# Tuning an antibody interface against dihydroneopterin triphosphate diphosphatase

The target, dihydroneopterin triphosphate diphosphatase: MSTEPRVGTALIITKNNRVLLMKRKSPHGEGTWSTPGGHLDFGESPEDCAVREAREEVGVQASDVKFRAITNDIFASTGKHYLTIWMETIRFSGEPTINALDEVAAIGWFDWSELPQPLFLPFQNLLAGKCYPLSKEP

The starting antibody Fv: VH: QVQLQQPGAELVKPGASVKLSCKASGYSSTPRIINWVKQRPGQGLEWIGNVHFQFPDANYNEKFKNKATLTVDTSSSTAYMQLSSLTSDDSAFYYCVRIRSFDDSYWGQGTLVTVSA VL: EIVMTQAAPSVPVTPGESVSISCRSSKSFLPQYLGYLYNWFLQRPGQSPQLLIYRGSRRASGVPDRFSGSGSETAFTLRTSRVEAEDVGVYYCMQLLLGPFTFGSGTKLELK

Computed backbone of the complex, before any changes:
Amino acid sequence: MSTEPRVGTALIITKNNRVLLMKRKSPHGEGTWSTPGGHLDFGESPEDCAVREAREEVGVQASDVKFRAITNDIFASTGKHYLTIWMETIRFSGEPTINALDEVAAIGWFDWSELPQPLFLPFQNLLAGKCYPLSKEP
Amino acid sequence: QVQLQQPGAELVKPGASVKLSCKASGYSSTPRIINWVKQRPGQGLEWIGNVHFQFPDANYNEKFKNKATLTVDTSSSTAYMQLSSLTSDDSAFYYCVRIRSFDDSYWGQGTLVTVSA
Amino acid sequence: EIVMTQAAPSVPVTPGESVSISCRSSKSFLPQYLGYLYNWFLQRPGQSPQLLIYRGSRRASGVPDRFSGSGSETAFTLRTSRVEAEDVGVYYCMQLLLGPFTFGSGTKLELK
């Protein structure tokens, strides 16, 4: 198996102080909550990846997507290593729905002050400020 | 304003189970999470777990995963915690709590569970 | 799990004094969106806890302006100036960053 790091994206979609989260169904992070996201395809920009994964997984068309941070995510239980490129936006169209039934178990809008548990490791790292550039106070 | 209503006391026998209720009022149609917290008399606070009204998955502190079962009834806006195989160590106040990193975190008044032969 | 440590189990005070209560976390807190994900609660005798400070520094509605919260990374402080009799009780910090959510052991504020 490859020992090389992989690159993924995650898209933070915010509305009315809430974030759109999905409960993961795949063996990688199964049962944990995170934003829509996935593996960066060869030749794909992080913006395009974030938009594509949001559409594919939760059925929204995101726009005005901006870079937020990178997390270095080492999954001890699976031996996987990801650099996760966190993207964010407040602009999207369509109603969130479960589009990838084999990858997404549930979706919902969650108040930032009342997030579900457990969280996917990259999301944990982002929220703890373990990211690049180093987090700033809001 | 959100209110969490709990019965004041429950007297139960060792080895039995008890099901504690927490009725929420003032919630909107948005998703809500209810947390449960244990406090033995004169002691500190321990987080037991939480449950979501819209997605009735429960999360447990590992310490309590074999003691507590968290459920919800969305039609009555009521959260429940069942405590099983009760011993004297389970005698405590049990709070239901809406815990947020925002201005409107709110605690129920607590249910005093007394386990006595 | 994140351990929240309140080193002082009690702090005796005279009315009108300023006092600080400390809490340390076993992991760094630099939250990206809502400030720090920890709260301070006060439990007065015979009552359930009540929220004082959220996001590390924001006062809850109805909390007097003599209360303030501050901190960085792993070290957090609740300060109250001009302590009053109604401030007596046990103060708990609580982290909301990662499950299982955890409380500090509590610091009791007592009038001399």

Antibody residues carry the prefix H: or L: and are numbered sequentially along the heavy or light chain; target residues have no prefix. Every structure here is computed, and every effect on binding is a judgment drawn from a predicted interface rather than a measurement.

The site runs from the target's strand residues Ala106 to Asp111, through the loop from Trp112 to Leu119, to a helix bearing Gln124, Leu126, Leu127 and Ala128. In the starting design, the heavy chain covers the strand and the beginning of the loop, while the light chain lies against the helix and nearby Trp112. Both chains meet Gln117.

## Aromatic side chains and the light-chain rim

Compared with the starting design, L:Y36F is predicted to bind more weakly. L:Tyr36, in CDR-L1, has no consistent contact with the target, and with phenylalanine there the complex cannot be placed reliably. The missing hydroxyl may help organize the loop, but the contacts do not explain the loss.

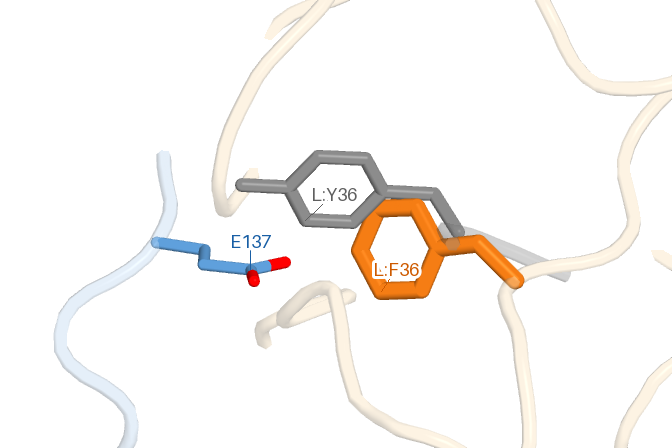
L:Y36F near Glu137, with the old side chain in gray, the new one in orange and target residues in blue. In every panel, a dashed line is a polar contact in that particular model; the discussion ignores those that don't recur across predictions.

The predicted outcome for H:F55Y, against the same design, is a loss of binding. H:Phe55, in CDR-H2, rests on Trp33, Ala106, Ile107, Gly108 and Phe110, a largely nonpolar patch. The tyrosine variant has no well-defined binding mode. Burying a hydroxyl is costly unless it finds a hydrogen-bonding partner, and this patch may offer neither a partner nor the extra room.

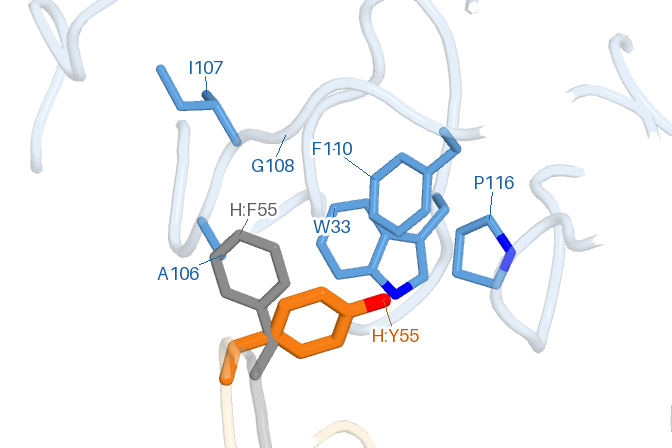
H:F55Y with Trp33, Ala106, Ile107, Gly108, Phe110 and Pro116.

What L:S28G does to predicted binding is reduce it. L:Ser28, in CDR-L1, only grazes Ala128, and the glycine variant's placement is uncertain. So faint a contact is unlikely to be worth much. Glycine allows more backbone conformations, so it may instead loosen the loop.

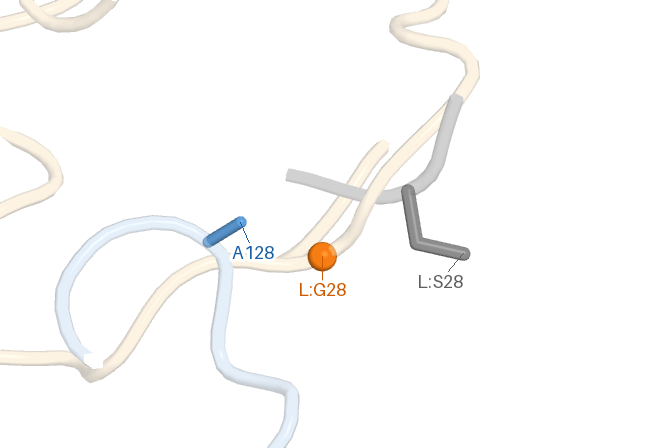
L:S28G beside Ala128.

Modelled binding under L:G35V is impaired. L:Gly35, also in CDR-L1, makes no lasting contact with the target, and valine yields no dependable complex. Glycine can adopt backbone angles that are unfavorable for a branched residue, which may be what this position requires.

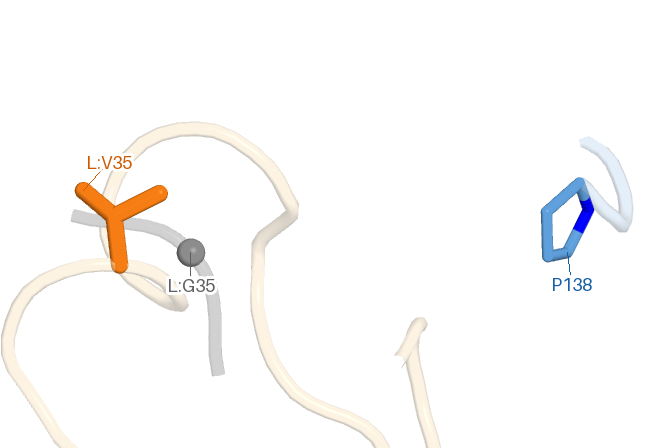
L:G35V near Pro138.

For L:R55S, the prediction is a loss in affinity. L:Arg55, in CDR-L2, just brushes Asn17. Serine gives up both reach and charge, and the variant finds no clear position on the target. The marginal original contact leaves the cause unclear.

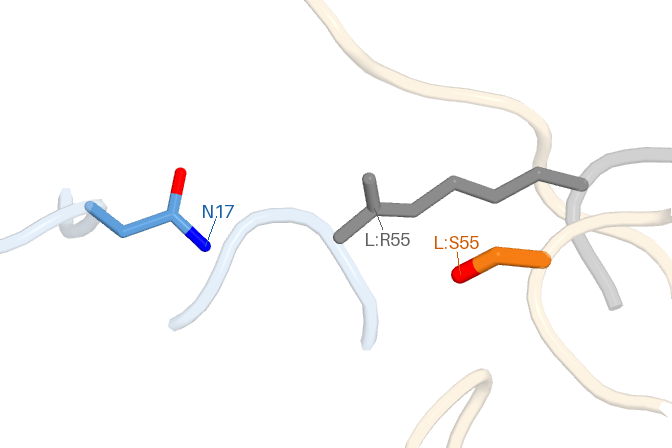
L:R55S near Asn17.

## The heavy chain's salt bridges

Against the best design so far, still the starting one, H:D57R is predicted to be weaker. H:Asp57, in CDR-H2, forms a salt bridge with Lys23, whereas the arginine variant cannot be docked with confidence. Removing the carboxylate probably costs that pairing, and a positive charge facing lysine could add repulsion.

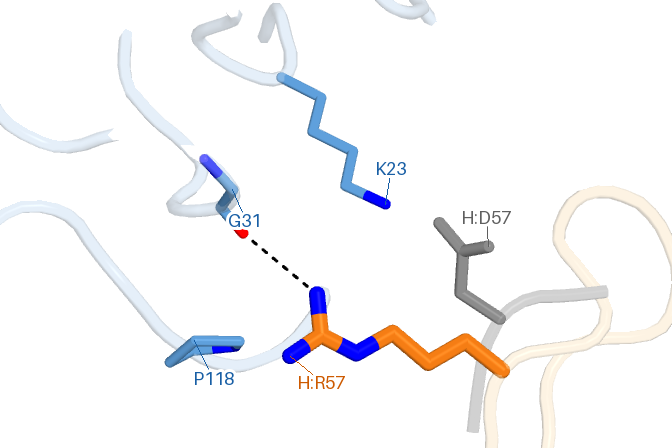
H:D57R with Lys23, Gly31 and Pro118.

The computed outcome for H:R100N is a loss of binding. H:Arg100, in CDR-H3, forms a salt bridge with Asp111 and lies against Ser113 and Glu114. With asparagine, the arrangement of the complex is unresolved. A short, neutral amide can form hydrogen bonds, but it presumably cannot replace a long, positive side chain on this acidic surface.

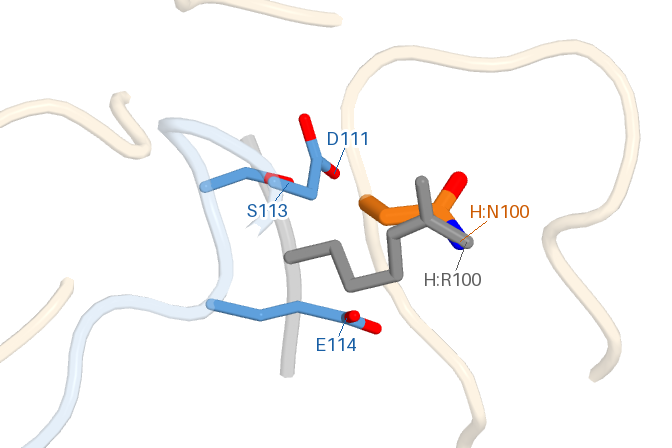
H:R100N with Asp111, Ser113 and Glu114.

## Along CDR-L1

L:G35R is expected to reduce binding relative to the best design so far. As with valine, a glycine without stable target contacts gives way to a larger residue, and no trustworthy complex emerges. That such different side chains both fare worse suggests a need for glycine's small size or backbone freedom.

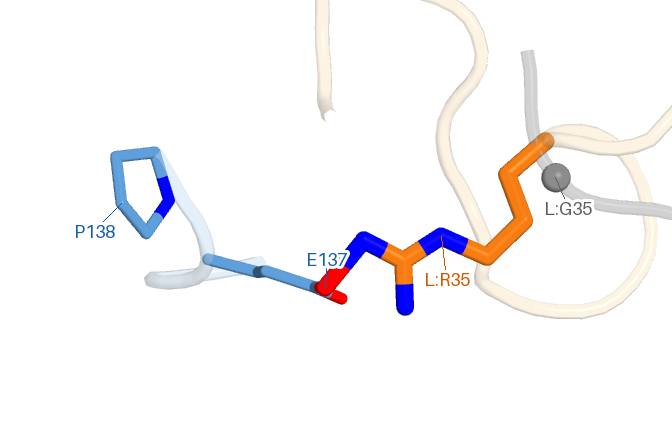
L:G35R near Glu137 and Pro138.

Predicted binding under L:Y33F is improved. L:Tyr33 packs against Trp112 and Leu126; phenylalanine keeps those contacts and also reaches Ile12, Arg68 and Leu127. Without its hydroxyl, the ring can probably settle more fully into this mostly hydrophobic pocket. The mutation is carried forward, and this variant becomes the best design so far.

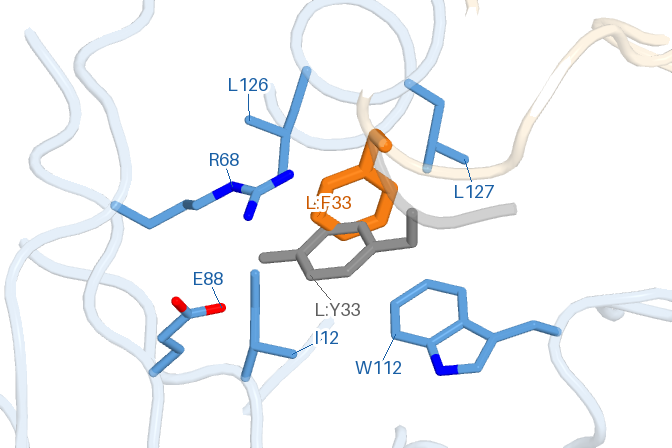
L:Y33F with Ile12, Arg68, Glu88, Trp112, Leu126 and Leu127.

Added to that design, L:P31L is predicted to cause a large loss in affinity. L:Pro31 rests against Glu137, while the leucine variant has no settled binding mode. Proline restricts the backbone, and just two positions from L:Phe33 it may help present that ring to its pocket.

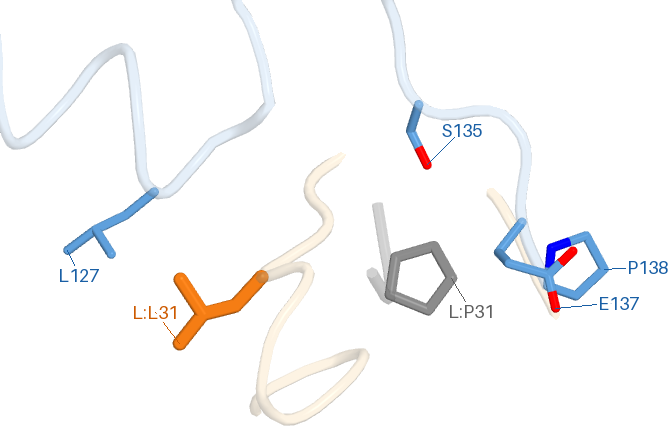
L:P31L, laid onto the earlier design's pose, with Leu127, Ser135, Glu137 and Pro138.

## CDR-H3 and its neighboring loops

Compared with the best design so far, H:R100E is predicted to be much weaker. In that design, H:Arg100 forms salt bridges with Asp111 and Glu114, packs against Glu114 and hydrogen-bonds to Ser113. The glutamate variant cannot be positioned reliably. It probably forfeits the attraction to these carboxylates and is repelled by them as well.

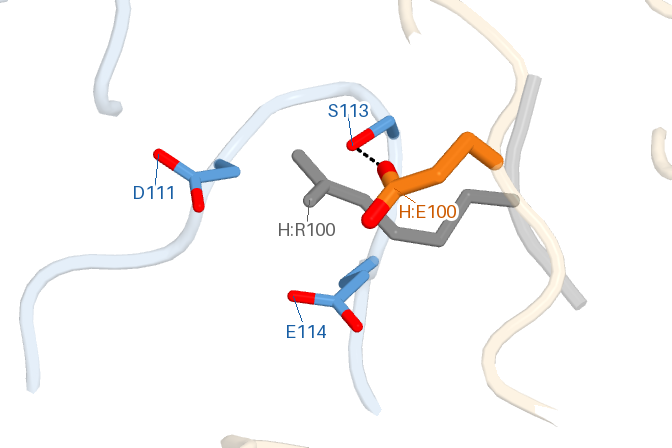
H:R100E with Asp111, Ser113 and Glu114.

The modelled outcome for H:R100Y is a large loss of binding. Tyrosine offers bulk and a hydrogen-bonding group in place of the same arginine, yet gives no convincing complex. Together with the asparagine and glutamate results, this suggests that size and polarity are insufficient without positive charge.

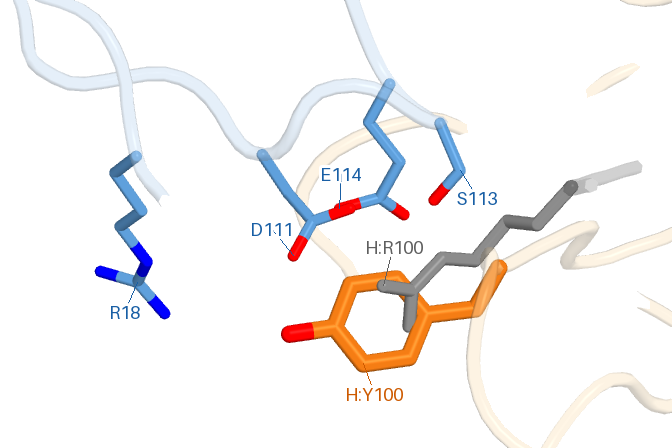
H:R100Y with Arg18, Asp111, Ser113 and Glu114.

The predicted effect of L:L98P is to reduce binding. L:Leu98, in CDR-L3, packs against Gln124 of the helix, and the proline variant's orientation is uncertain. Proline has less reach and may also reshape the loop, where neighboring L:Gly99 uses its backbone to hydrogen-bond to Gln117.

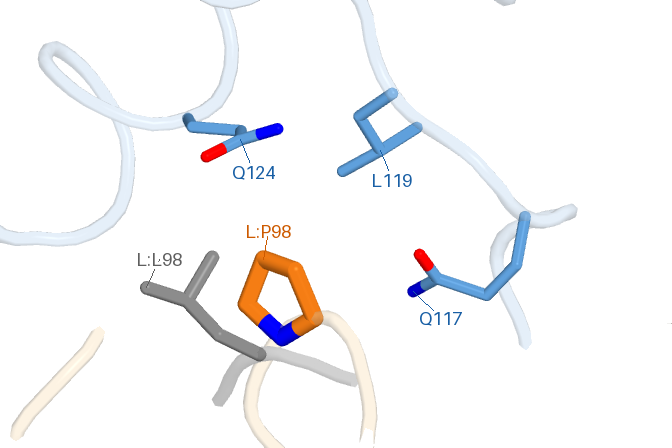
L:L98P, laid onto the earlier design's pose, with Gln117, Leu119 and Gln124.

Computed binding under H:D57Y is severely impaired. Tyrosine cannot reproduce the salt bridge from H:Asp57 to Lys23, and no credible placement is found. Neutral tyrosine and positive arginine are both larger than aspartate and both lack its negative charge, so a compact acidic residue seems to suit this position.

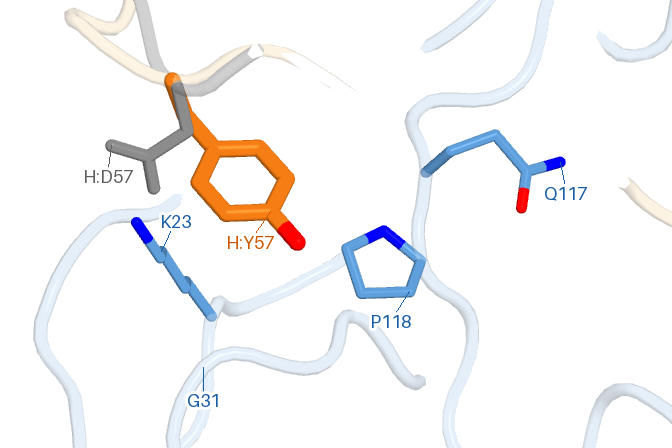
H:D57Y, laid onto the earlier design's pose, with Lys23, Gly31, Gln117 and Pro118.

## The periphery and the acidic patch

For L:R58N, the prediction is a large gain in affinity. Neither arginine nor asparagine at this CDR-L2 position makes steady contact with the target. The new contacts appear in CDR-L1: L:Leu30 forms a backbone-to-backbone hydrogen bond with Ala128, L:Gln32 packs against Gly129, and L:Leu37 meets Leu127. The effect therefore seems indirect, perhaps letting that loop sit better on the end of the helix, though the contacts do not show how. The mutation joins L:Y33F in the best design so far.

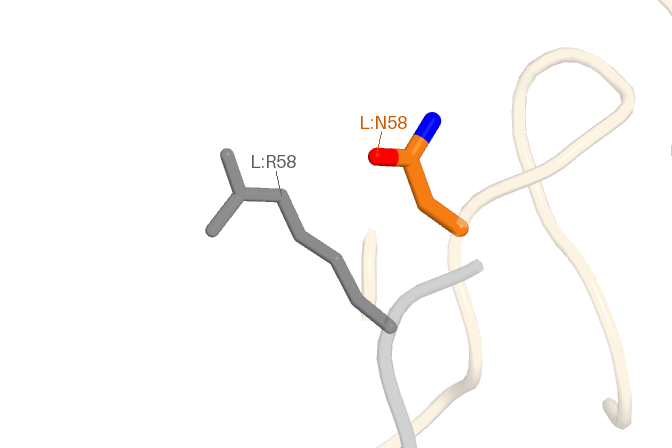
L:R58N, with no target residue close enough to be drawn.

Against this new design, H:F53P is predicted to be far weaker. Neither residue at this CDR-H2 position touches the target consistently, but elsewhere H:Arg98 loses its packing against Glu114. Replacing a large ring with a backbone-constraining proline may disturb the support for the heavy-chain loops.

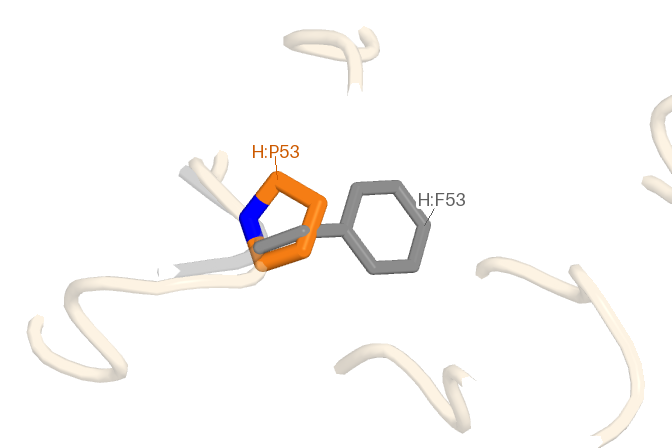
H:F53P, with no target residue close enough to be drawn.

The predicted outcome for H:R100V, relative to the best design so far, is a large loss of binding. Arginine pairs with Asp111 and Glu114 and packs against Ser113 and Glu114, whereas valine only skims Ser113. H:Ser101 also loses its backbone hydrogen bond with Ser113, and new packing of H:Phe102 on that serine does not compensate. As with the other replacements here, the absence of a long, positive side chain is the likely cause.

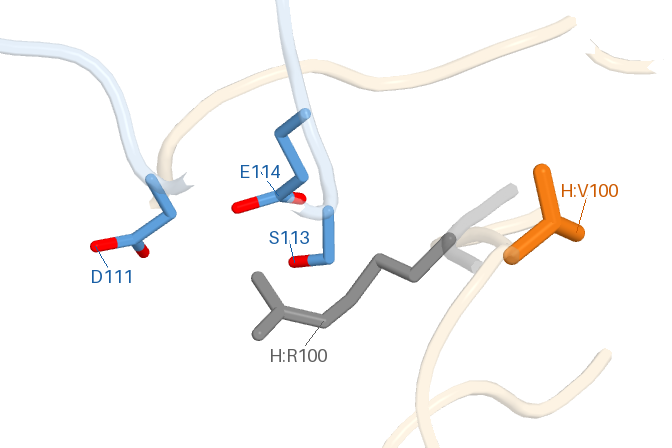
H:R100V with Asp111, Ser113 and Glu114.

## The assembled interface

The best design overall carries L:Y33F and L:R58N, with the heavy chain unchanged. It is predicted to bind far better than the starting design, although its modelled interface is only moderately confident.

The final Fv: VH: QVQLQQPGAELVKPGASVKLSCKASGYSSTPRIINWVKQRPGQGLEWIGNVHFQFPDANYNEKFKNKATLTVDTSSSTAYMQLSSLTSDDSAFYYCVRIRSFDDSYWGQGTLVTVSA VL: EIVMTQAAPSVPVTPGESVSISCRSSKSFLPQFLGYLYNWFLQRPGQSPQLLIYRGSNRASGVPDRFSGSGSETAFTLRTSRVEAEDVGVYYCMQLLLGPFTFGSGTKLELK

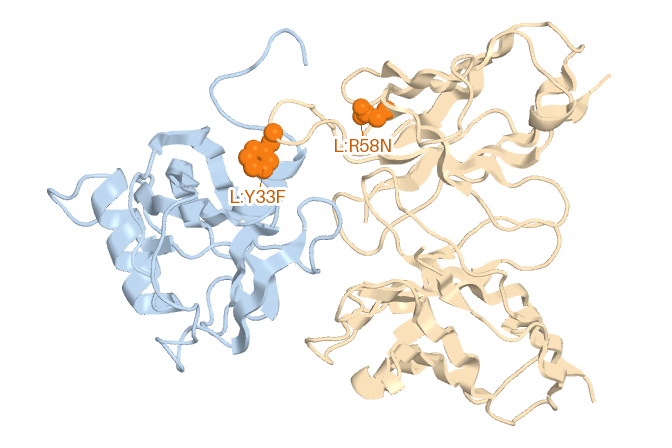
The final complex, with the target in pale blue, the antibody in pale orange and the side chains that differ from the start as orange spheres.

## What this target wants from a binder

The predictions favor plain aromatic rings at the target's hydrophobic patches: H:Phe55 against Trp33 and Ala106, Ile107, Gly108 and Phe110, and L:Phe33 against Ile12, Arg68, Trp112, Leu126 and Leu127. At both positions, phenylalanine is preferred to tyrosine.

They also favor complementary charges, with arginine at H:100 facing Asp111 and Glu114, and aspartate at H:57 facing Lys23. Every neutral or oppositely charged replacement tried at these positions lowers predicted binding. Along the helix, L:Leu98 is preferred to proline against Gln124. The modelled interface also includes the H:Arg98 salt bridge with Glu114, leucines at L:34, L:37 and L:97 against Leu127, and hydrogen bonds at Ser113, Gln117, Ala128 and Gly129, although the antibody residues making these contacts remain untested.

At positions with little or no direct contact, the predictions favor asparagine over arginine at L:58, and keeping L:Ser28, L:Gly35, L:Tyr36, L:Arg55 and H:Phe53. They argue against adding hydroxyls at the hydrophobic patches, breaking the charge pairs, and making mutations likely to reshape the loops, such as replacing L:Pro31 or L:Gly35 or introducing proline at H:53 or L:98.